# Design review: a three-helix minibinder against a bacterial DNA-binding protein

## The target and its site

The target is a DNA-binding protein from bacteria; the sequence below may be one domain of it.

Target sequence: MLTKEFAQRSGLSEKQVRKIVQHLEERGYHLNKTEYRGREATDFKEEDIELFQEITERVARTNSYDLAFEELEQEKDFLQVIVKEDKQHLPSDQQVPQLINELRNEINKMREERQMLGQMVSQVHQQQEELKALHTQLNQQLESNSKSLESLTAAQKEQSEQWSQTQQSIETQTKEQQALAQSIQNSEKKGFFQRLFGG

The site is mostly helical. One long stretch, from about Asp93 to Val121, offers a greasy stripe (Leu99, Leu103, Ile107, Met110, Leu117) flanked by acids (Glu102, Glu106, Glu113). Nearby lie a second acidic patch (Asp66, Glu70, Glu71, Glu73) and loop residues, including Gly28, Tyr29 and Asn63.

The binder is an 80-residue minibinder with three helices.

Starting sequence: GFKERMAKSRRLLLQLRLYARAHAPEGTEAIRRLEQQVIEASHALLMLSIQANAKSPEEYERLKAQAEQLHQRAEQQLQQ

Predicted structure:
Amino acid sequence: MLTKEFAQRSGLSEKQVRKIVQHLEERGYHLNKTEYRGREATDFKEEDIELFQEITERVARTNSYDLAFEELEQEKDFLQVIVKEDKQHLPSDQQVPQLINELRNEINKMREERQMLGQMVSQVHQQQEELKALHTQLNQQLESNSKSLESLTAAQKEQSEQWSQTQQSIETQTKEQQALAQSIQNSEKKGFFQRLFGG
Amino acid sequence: GFKERMAKSRRLLLQLRLYARAHAPEGTEAIRRLEQQVIEASHALLMLSIQANAKSPEEYERLKAQAEQLHQRAEQQLQQ
């Protein structure tokens, strides 16, 4: 049966069915094919209904096709029995040693990729530790600079207070000198202002 | 990438299982040993990839727990 009829019978949308087909084929599972209006189309069987419903339920629960298929593929023989066994295109006796060698090669490539990634992760962690040490050193320098700035601000404030006290003393002396000059000017007719500027 | 390598490994395992079921049932244990090696190698690579790519400690712990759960389920299914 084609996608539209299969979707109706399985209680799924045509979009869901096509998405599941895409994921099955990407993972290497073979689906029956037929010709429809000059194009290749998936020929669904009634046995596929339960499989597609189970896939859909797991996708809904995990919110991920990848996780759903990983769960199903860990369950013994479920997908392999339903999708492929009836096709009967088994590997030949001559092909089996090659398939075993290809599988061993894939295992070795995973181990090599892990080793390479592990070396890269170690290098990144070493760089991160060096950056943390530098960051700590910079924070210590910033804290020291902040304390130096506080000390300079306090010294500036103290100088400003000392200047204010000095100005007050000068004003007091100036008033005392003005009072003395006023006394003398009443006797000698000298202007106080000329003495202040003629100084 | 990882997904492509896993897909190829699954295809190869499936073909070997079909062959053993049809022609050489005594080879089922050898195939289970090869499957165990795929599971162990893929799990080791997946865990390191999660460590390298997780954006936060919370994401790392969540992904790690999911990967370990899937690994345990695969180990249990090999015993059947």

In the starting design, helix 1 did most of the work. Its leucines covered Leu99 and Leu103, while Lys3, Arg5, Lys8 and Arg10 paired with target acids. Helix 2 added Val38, Ala41, Leu45 and Leu48 along the long target helix, and helix 3 reached the acidic patch.

Both the structures and the outcomes here are computed: every change in binding is a forecast, and none was measured. Each trial altered the running best, which at first was the starting design.

## Helix 1 and its neighbor, helix 2

The first trial paired Met6Trp with Leu14Gln, both on helix 1. Set against the running best on predicted binding, the advantage went to the running best, which stayed in place. Met6 had rested on the target's Met110 and Leu14 on its Tyr29; neither replacement kept a lasting contact. Lys3 also lost its salt bridge with Asp66. Swapping greasy Leu14 for a polar side chain may have weakened the hold on Tyr29, but the two mutations came together and cannot be judged apart.

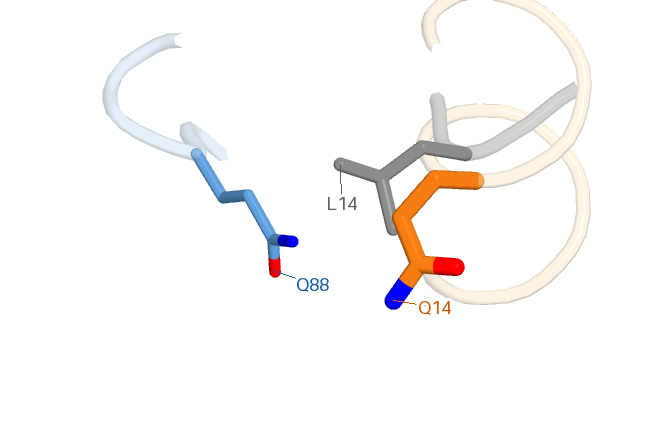
Close-up of Leu14Gln near the target's Gln88, with the old side chain in gray, the new one in orange and the target in blue. In every panel, a dashed line is a polar contact in that particular model; the discussion ignores those that don't recur across predictions.

The second trial combined Arg10Gly on helix 1 with Val38Glu on helix 2. Predicted binding was examined for this variant, and the result was a large loss relative to the running best, which was kept. Arg10 had formed a salt bridge with Glu73, and Val38 had sat against Leu103 and Ile107. The model could not place the variant reliably, so there were no new contacts to read. A likely reason is that one mutation removed a charge facing an acid while the other put a charge against greasy residues, though their shares are unknown.

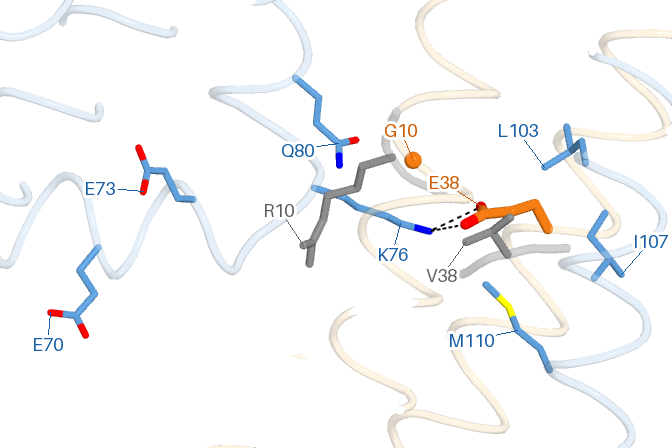
Close-up of Arg10Gly and Val38Glu, with target residues including Glu73, Leu103 and Ile107.

## The far end of helix 1 and the start of helix 3

The third trial joined Leu18Glu, toward the far end of helix 1, with Leu63Gln on helix 3. The predicted binding call was much improved relative to the running best, so this double mutant became the new running best. Leu18 had made only slight contact with the target's Leu90; Glu18 sat loosely near both Leu90 and Lys76. Leu63 had touched nothing steadily, whereas the side chain of Gln63 hydrogen-bonded to the backbone of Thr62 and Asn63 and lay against Leu67. Polar groups probably suit this edge better than leucines with little to cover, but this trial did not show which mutation mattered more.

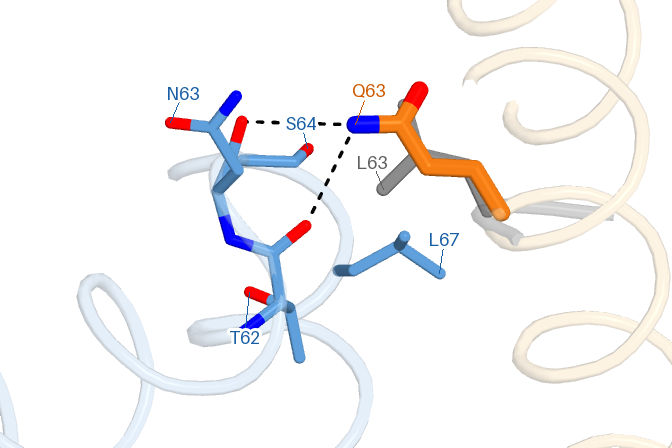
Close-up of Leu63Gln beside the target's Thr62, Asn63, Ser64 and Leu67.

## Helix 2 along the long target helix

Ala41Leu came next, in the middle of helix 2. Against the running best, predicted binding strongly favored the running best, and Ala41 was retained. Ala41 had rested on Met110 alone; Leu41 touched Ile107, Met110 and Arg111. Even so, Lys3 lost its salt bridge with Glu26 and Phe2 its contact with Leu117. The larger side chain probably crowded a close-fitting spot, so its extra contacts came at a price.

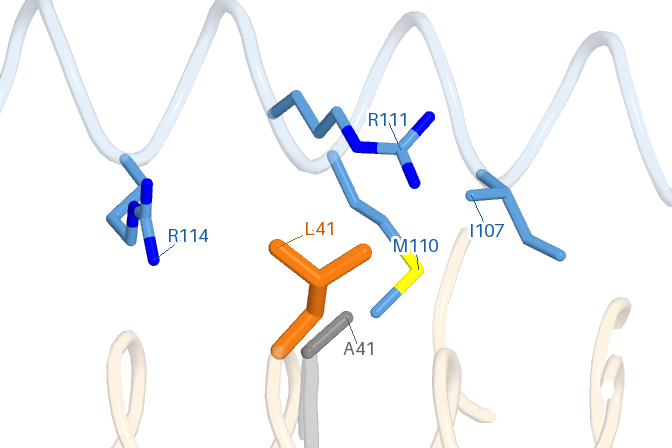
Close-up of Ala41Leu, with the target's Ile107, Met110, Arg111 and Arg114.

The fifth trial was Leu48His, farther along the same helix. Predicted binding for this variant came out at parity with the running best, which was not replaced. Leu48 had covered Arg114, Leu117 and Gly118, while His48 kept only Leu117. Gln51 also lost its contact with Val121. Histidine is still a fairly large side chain, which may have offset the thinner contacts.

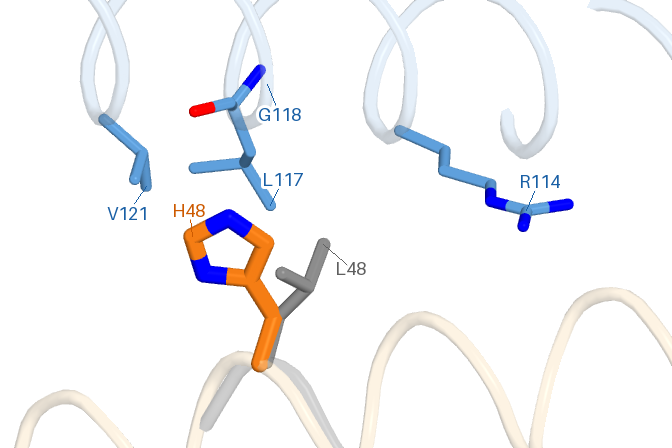
Close-up of Leu48His, with the target's Arg114, Leu117, Gly118 and Val121.

## The middle of helix 1 and its helix 3 partners

Ser9Ala followed, on helix 1. The predicted binding call was essentially unchanged relative to the running best, and Ser9 stayed. Serine had only brushed Leu103, Glu106 and Met110; alanine kept light contact with Leu103 and Met110. Since both side chains are small and serine made no hydrogen bond to the target, little was probably at stake.

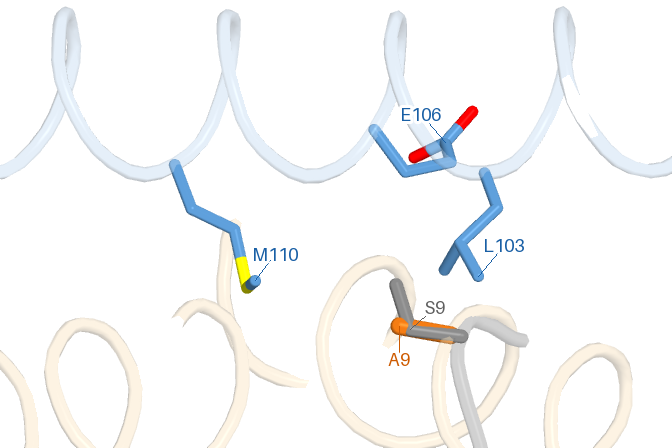
Close-up of Ser9Ala, with the target's Leu103, Glu106 and Met110.

The seventh trial paired Leu12Ile on helix 1 with Arg62Lys on helix 3. In predicted binding, variant and running best were roughly tied, and the running best was kept. Ile12 held Leu12's contacts with Glu102 and Leu103 and added Leu99. Arg62 had lightly met Thr62 and Asn63, and Lys62 lightly met Arg61. Both mutations preserved the character of the side chain, one greasy and one positive, which probably explains the small effect.

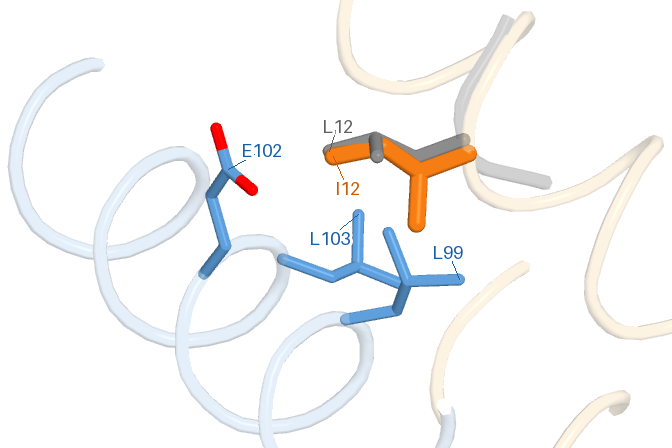
Close-up of Leu12Ile, with the target's Leu99, Glu102 and Leu103.

The eighth trial put Leu14Arg together with Gln63His. Predicted binding was the test, and the variant showed a loss relative to the running best, which was carried on. In the running best, Leu14 had only grazed Leu79 and Gln80; Arg14 gained a salt bridge with Glu85. His63 kept the hydrogen bond to the backbone of Thr62 and the contact with Leu67, but not the bond to Asn63. The binder's Glu59 also lost its hydrogen bond to Asn63. Weaker polar contact around Asn63 may have outweighed the new salt bridge, but the pair cannot be separated.

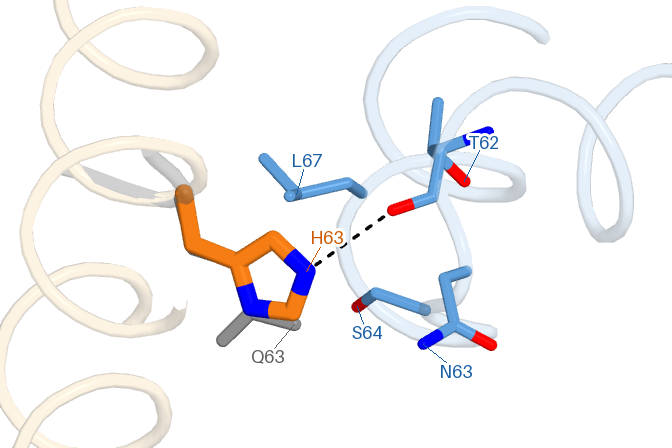
Close-up of Gln63His, with the target's Thr62, Asn63, Ser64 and Leu67.

## Small side chains on helix 1

Ser9Asn returned to position 9. The predicted binding call was weakened relative to the running best, and serine was kept. Asn9 settled against Leu103, but the binder shifted on the target. Phe2 lost its backbone hydrogen bond to Glu113, and Lys3 its salt bridge with Glu26. Asparagine is larger than serine or alanine, so a lack of room is the probable cause.

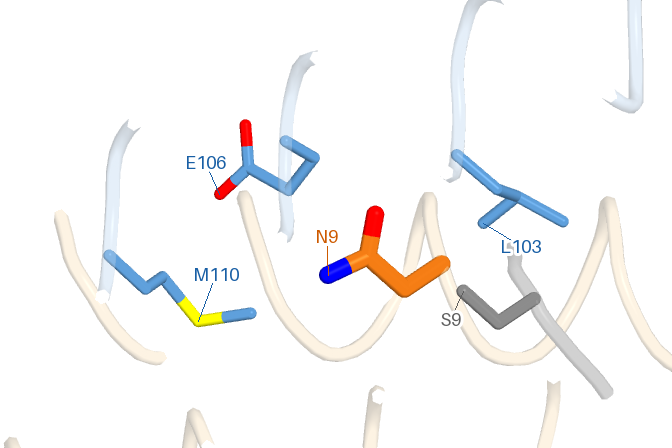
Close-up of Ser9Asn, with the target's Leu103, Glu106 and Met110.

The tenth trial joined Ala7Lys on helix 1 with Gln51Glu on helix 2. Against the running best, the prediction gave a large advantage to the running best, and both original residues stayed. Ala7 had sat against Arg27 and Tyr29. The side chain of Lys7 hydrogen-bonded to the backbone of Gly28 and kept Tyr29, but lost Arg27. Glu51 still met Val121 and added His125. A second positive charge near Arg27 may have been unwelcome, but the share due to Glu51 is unknown.

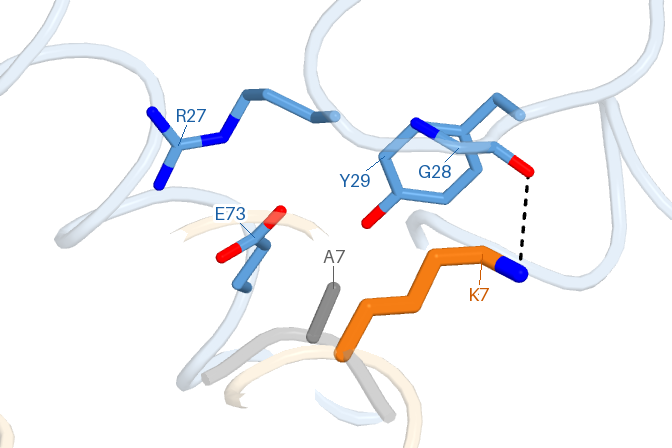
Close-up of Ala7Lys, with the target's Arg27, Gly28, Tyr29 and Glu73.

Ser9Met was tried next. Predicted binding for this variant showed a large loss relative to the running best, so Ser9 remained. Met9 made fuller contact with Leu103, Glu106 and Met110 than serine had, yet the binder shifted and again lost the links from Phe2 to Glu113 and Lys3 to Glu26. Across position 9, alanine tied, asparagine lost and the bulkier methionine lost heavily, a pattern that fits a shortage of space.

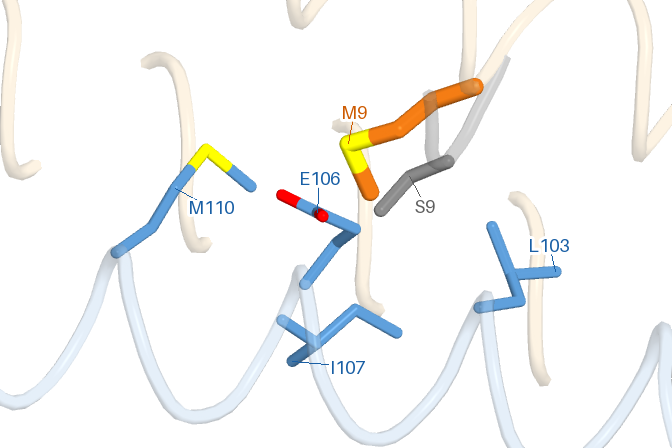
Close-up of Ser9Met, with the target's Leu103, Glu106, Ile107 and Met110.

## Polar contacts and charge on helices 1 and 3

The twelfth trial combined Leu14Met with Gln63Tyr. The predicted binding call was much weakened relative to the running best, which was retained. Met14 lightly met Gly28, while Tyr63 had no lasting target contact, giving up Gln63's hydrogen bonds to the backbone of Thr62 and Asn63 as well as its contact with Leu67. The binder also shifted. Loss of those polar contacts probably contributed, though Met14 may have too.

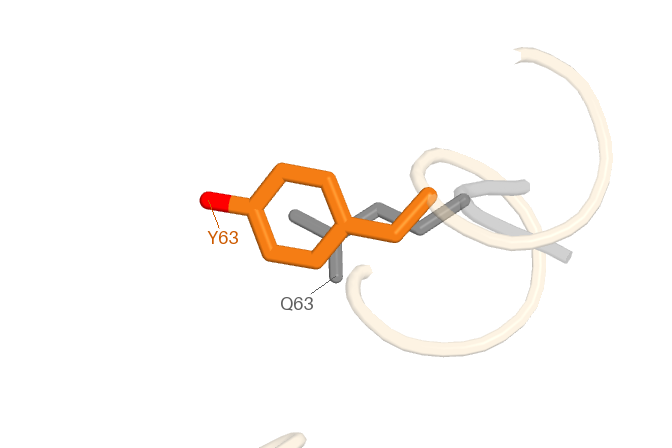
Close-up of Leu14Met's partner mutation, Gln63Tyr, with no target residue near enough to be drawn.

Arg10Tyr then tested position 10 alone. In predicted binding, the running best held a large advantage and kept its arginine. Arg10 had formed salt bridges with Glu70 and Glu73; Tyr10 turned to Phe78 and Ile82 as the binder shifted. Tyrosine carries no positive charge to pair with those acids, which probably accounts for much of the loss.

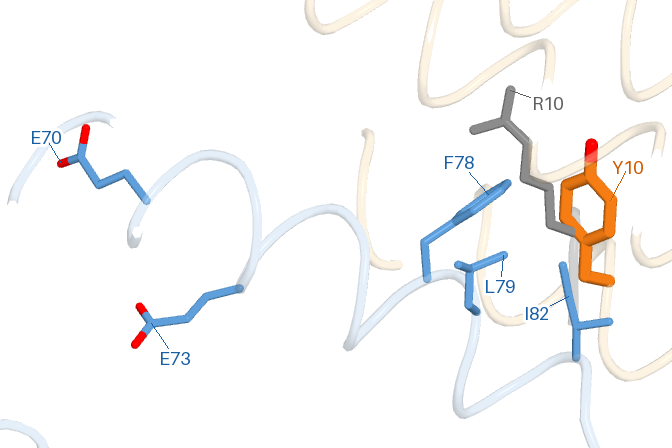
Close-up of Arg10Tyr, with the target's Glu70, Glu73, Phe78, Leu79 and Ile82.

## Greasy contacts on helices 1 and 2

Leu12Ile was next tried by itself. Predicted binding was again examined, and the variant reached parity with the running best, so Leu12 stayed. Ile12 touched Leu99, Glu102 and Leu103, as it had beside Arg62Lys, and the binder's Ser42 gained a hydrogen bond to Glu70. Two greasy side chains of equal size appear interchangeable here.

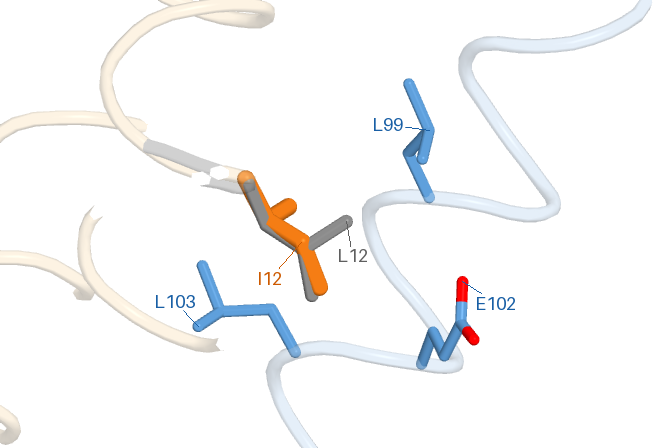
Close-up of Leu12Ile on its own, with the target's Leu99, Glu102 and Leu103.

Leu48Thr revisited helix 2. The predicted binding call was much weakened relative to the running best, and Leu48 was kept. Thr48 gained a hydrogen bond to Arg114 and held Leu117, but lost Gly118. On listed contacts it looked no poorer than His48, which had tied, so contacts alone do not explain the gap. Threonine's smaller size may, by leaving the spot underfilled.

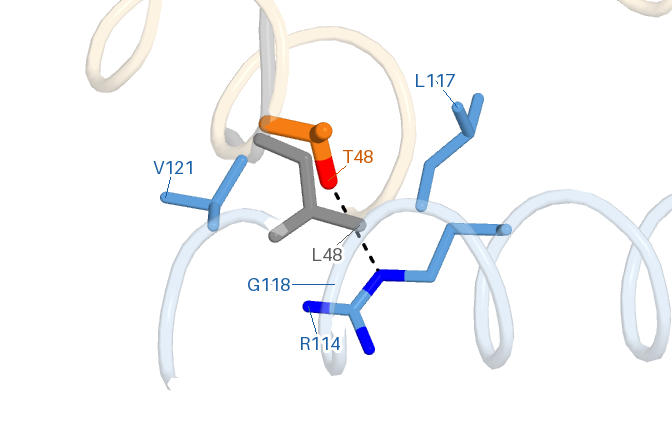
Close-up of Leu48Thr, with the target's Arg114, Leu117, Gly118 and Val121.

## The two ends of helix 1

Glu18Leu restored the starting residue at position 18 while leaving Gln63 in place. Against the running best, the prediction gave the running best a large advantage, and Glu18 stayed. Leu18 made firmer contact with Leu90 but gave up the acid near Lys76. Opposite charges attract, so that loss is a plausible cause. The result also isolates Glu18 as important to the earlier double mutant, at least alongside Gln63.

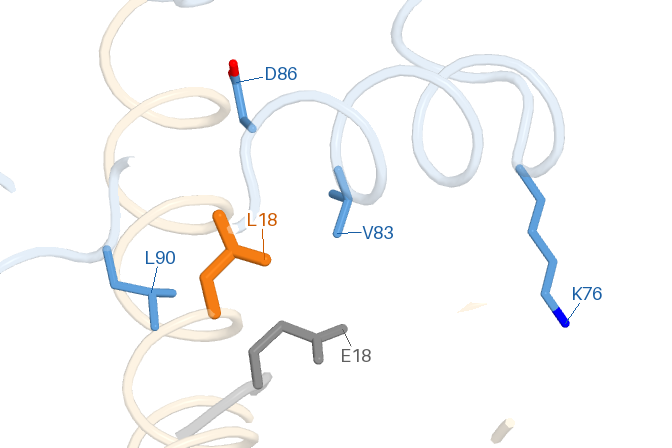
Close-up of Glu18Leu, with the target's Lys76, Val83, Asp86 and Leu90.

Phe2Trp lay at the opposite end of helix 1. Predicted binding for this variant showed a gain over the running best, and Trp2 was carried forward. The backbone hydrogen bond to Glu113 remained, while the side chain's contact moved from Leu117 to Glu113. Ser42 also hydrogen-bonded to Glu70, but the same bond had appeared with Leu12Ile, which only tied. The contacts do not clearly explain the gain; tryptophan's larger aromatic surface may have helped.

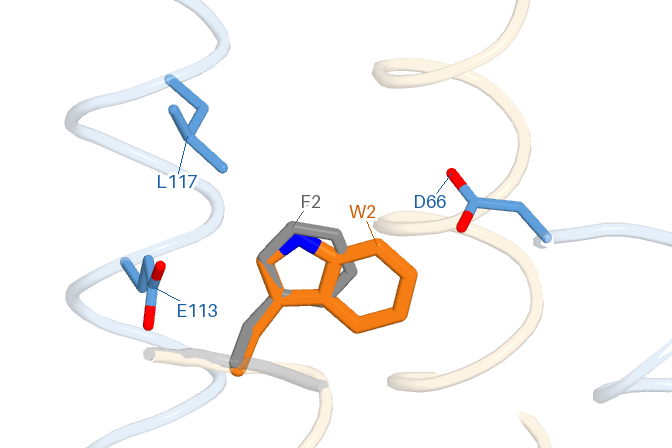
Close-up of Phe2Trp, with the target's Asp66, Glu113 and Leu117.

## The finished interface

The overall best design carried Phe2Trp, Leu18Glu and Leu63Gln, and its predicted binding was far better than that of the starting design. In its modelled complex, which was predicted with confidence, Glu18 formed a full salt bridge with Lys76.

Final sequence: GWKERMAKSRRLLLQLREYARAHAPEGTEAIRRLEQQVIEASHALLMLSIQANAKSPEEYERQKAQAEQLHQRAEQQLQQ

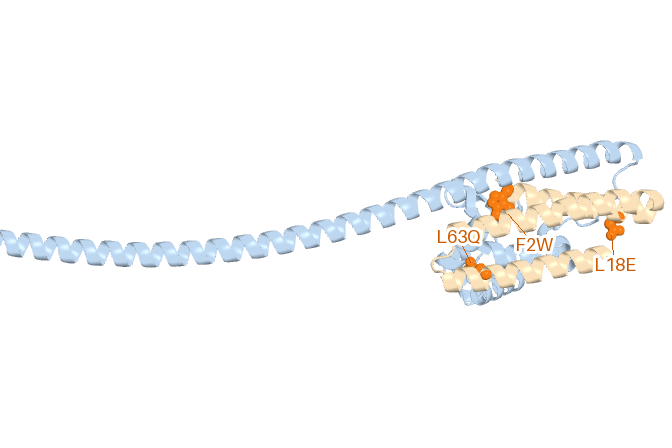
The whole final complex, with the target in pale blue, the binder in pale orange and the side chains that differ from the start as orange spheres.

## What this target wants from a binder

The predictions favor a first helix that is greasy along one face and charged beside it. Position 12 should be greasy, with leucine and isoleucine equally acceptable against Leu99 and Leu103. Position 10 should keep arginine to answer Glu70 and Glu73. Position 18 favors glutamate near Lys76 over leucine, and position 2 favors tryptophan over phenylalanine. Lys3, Arg5 and Lys8 also paired with target acids in the final model, but were never varied.

Space matters as much as contact. Position 9 should stay small, as serine or alanine, and on the single test made, position 41 should stay alanine. On helix 2, position 48 seems to need bulk: leucine or histidine rather than threonine.

Other lessons are less certain because mutations came in pairs. Glutamine at position 63 looks well suited to the backbone around Thr62 and Asn63, but was never tested alone. The same caution covers keeping Met6, Ala7, Leu14, Val38 and Gln51.

The predictions advise against removing a charge that faces an opposite one, and against forcing large side chains into tight places. They also warn against judging a mutation by its new contacts alone: Ala41Leu, Ser9Met and Glu18Leu all touched the target more firmly at the mutated position, and all were predicted to bind far worse.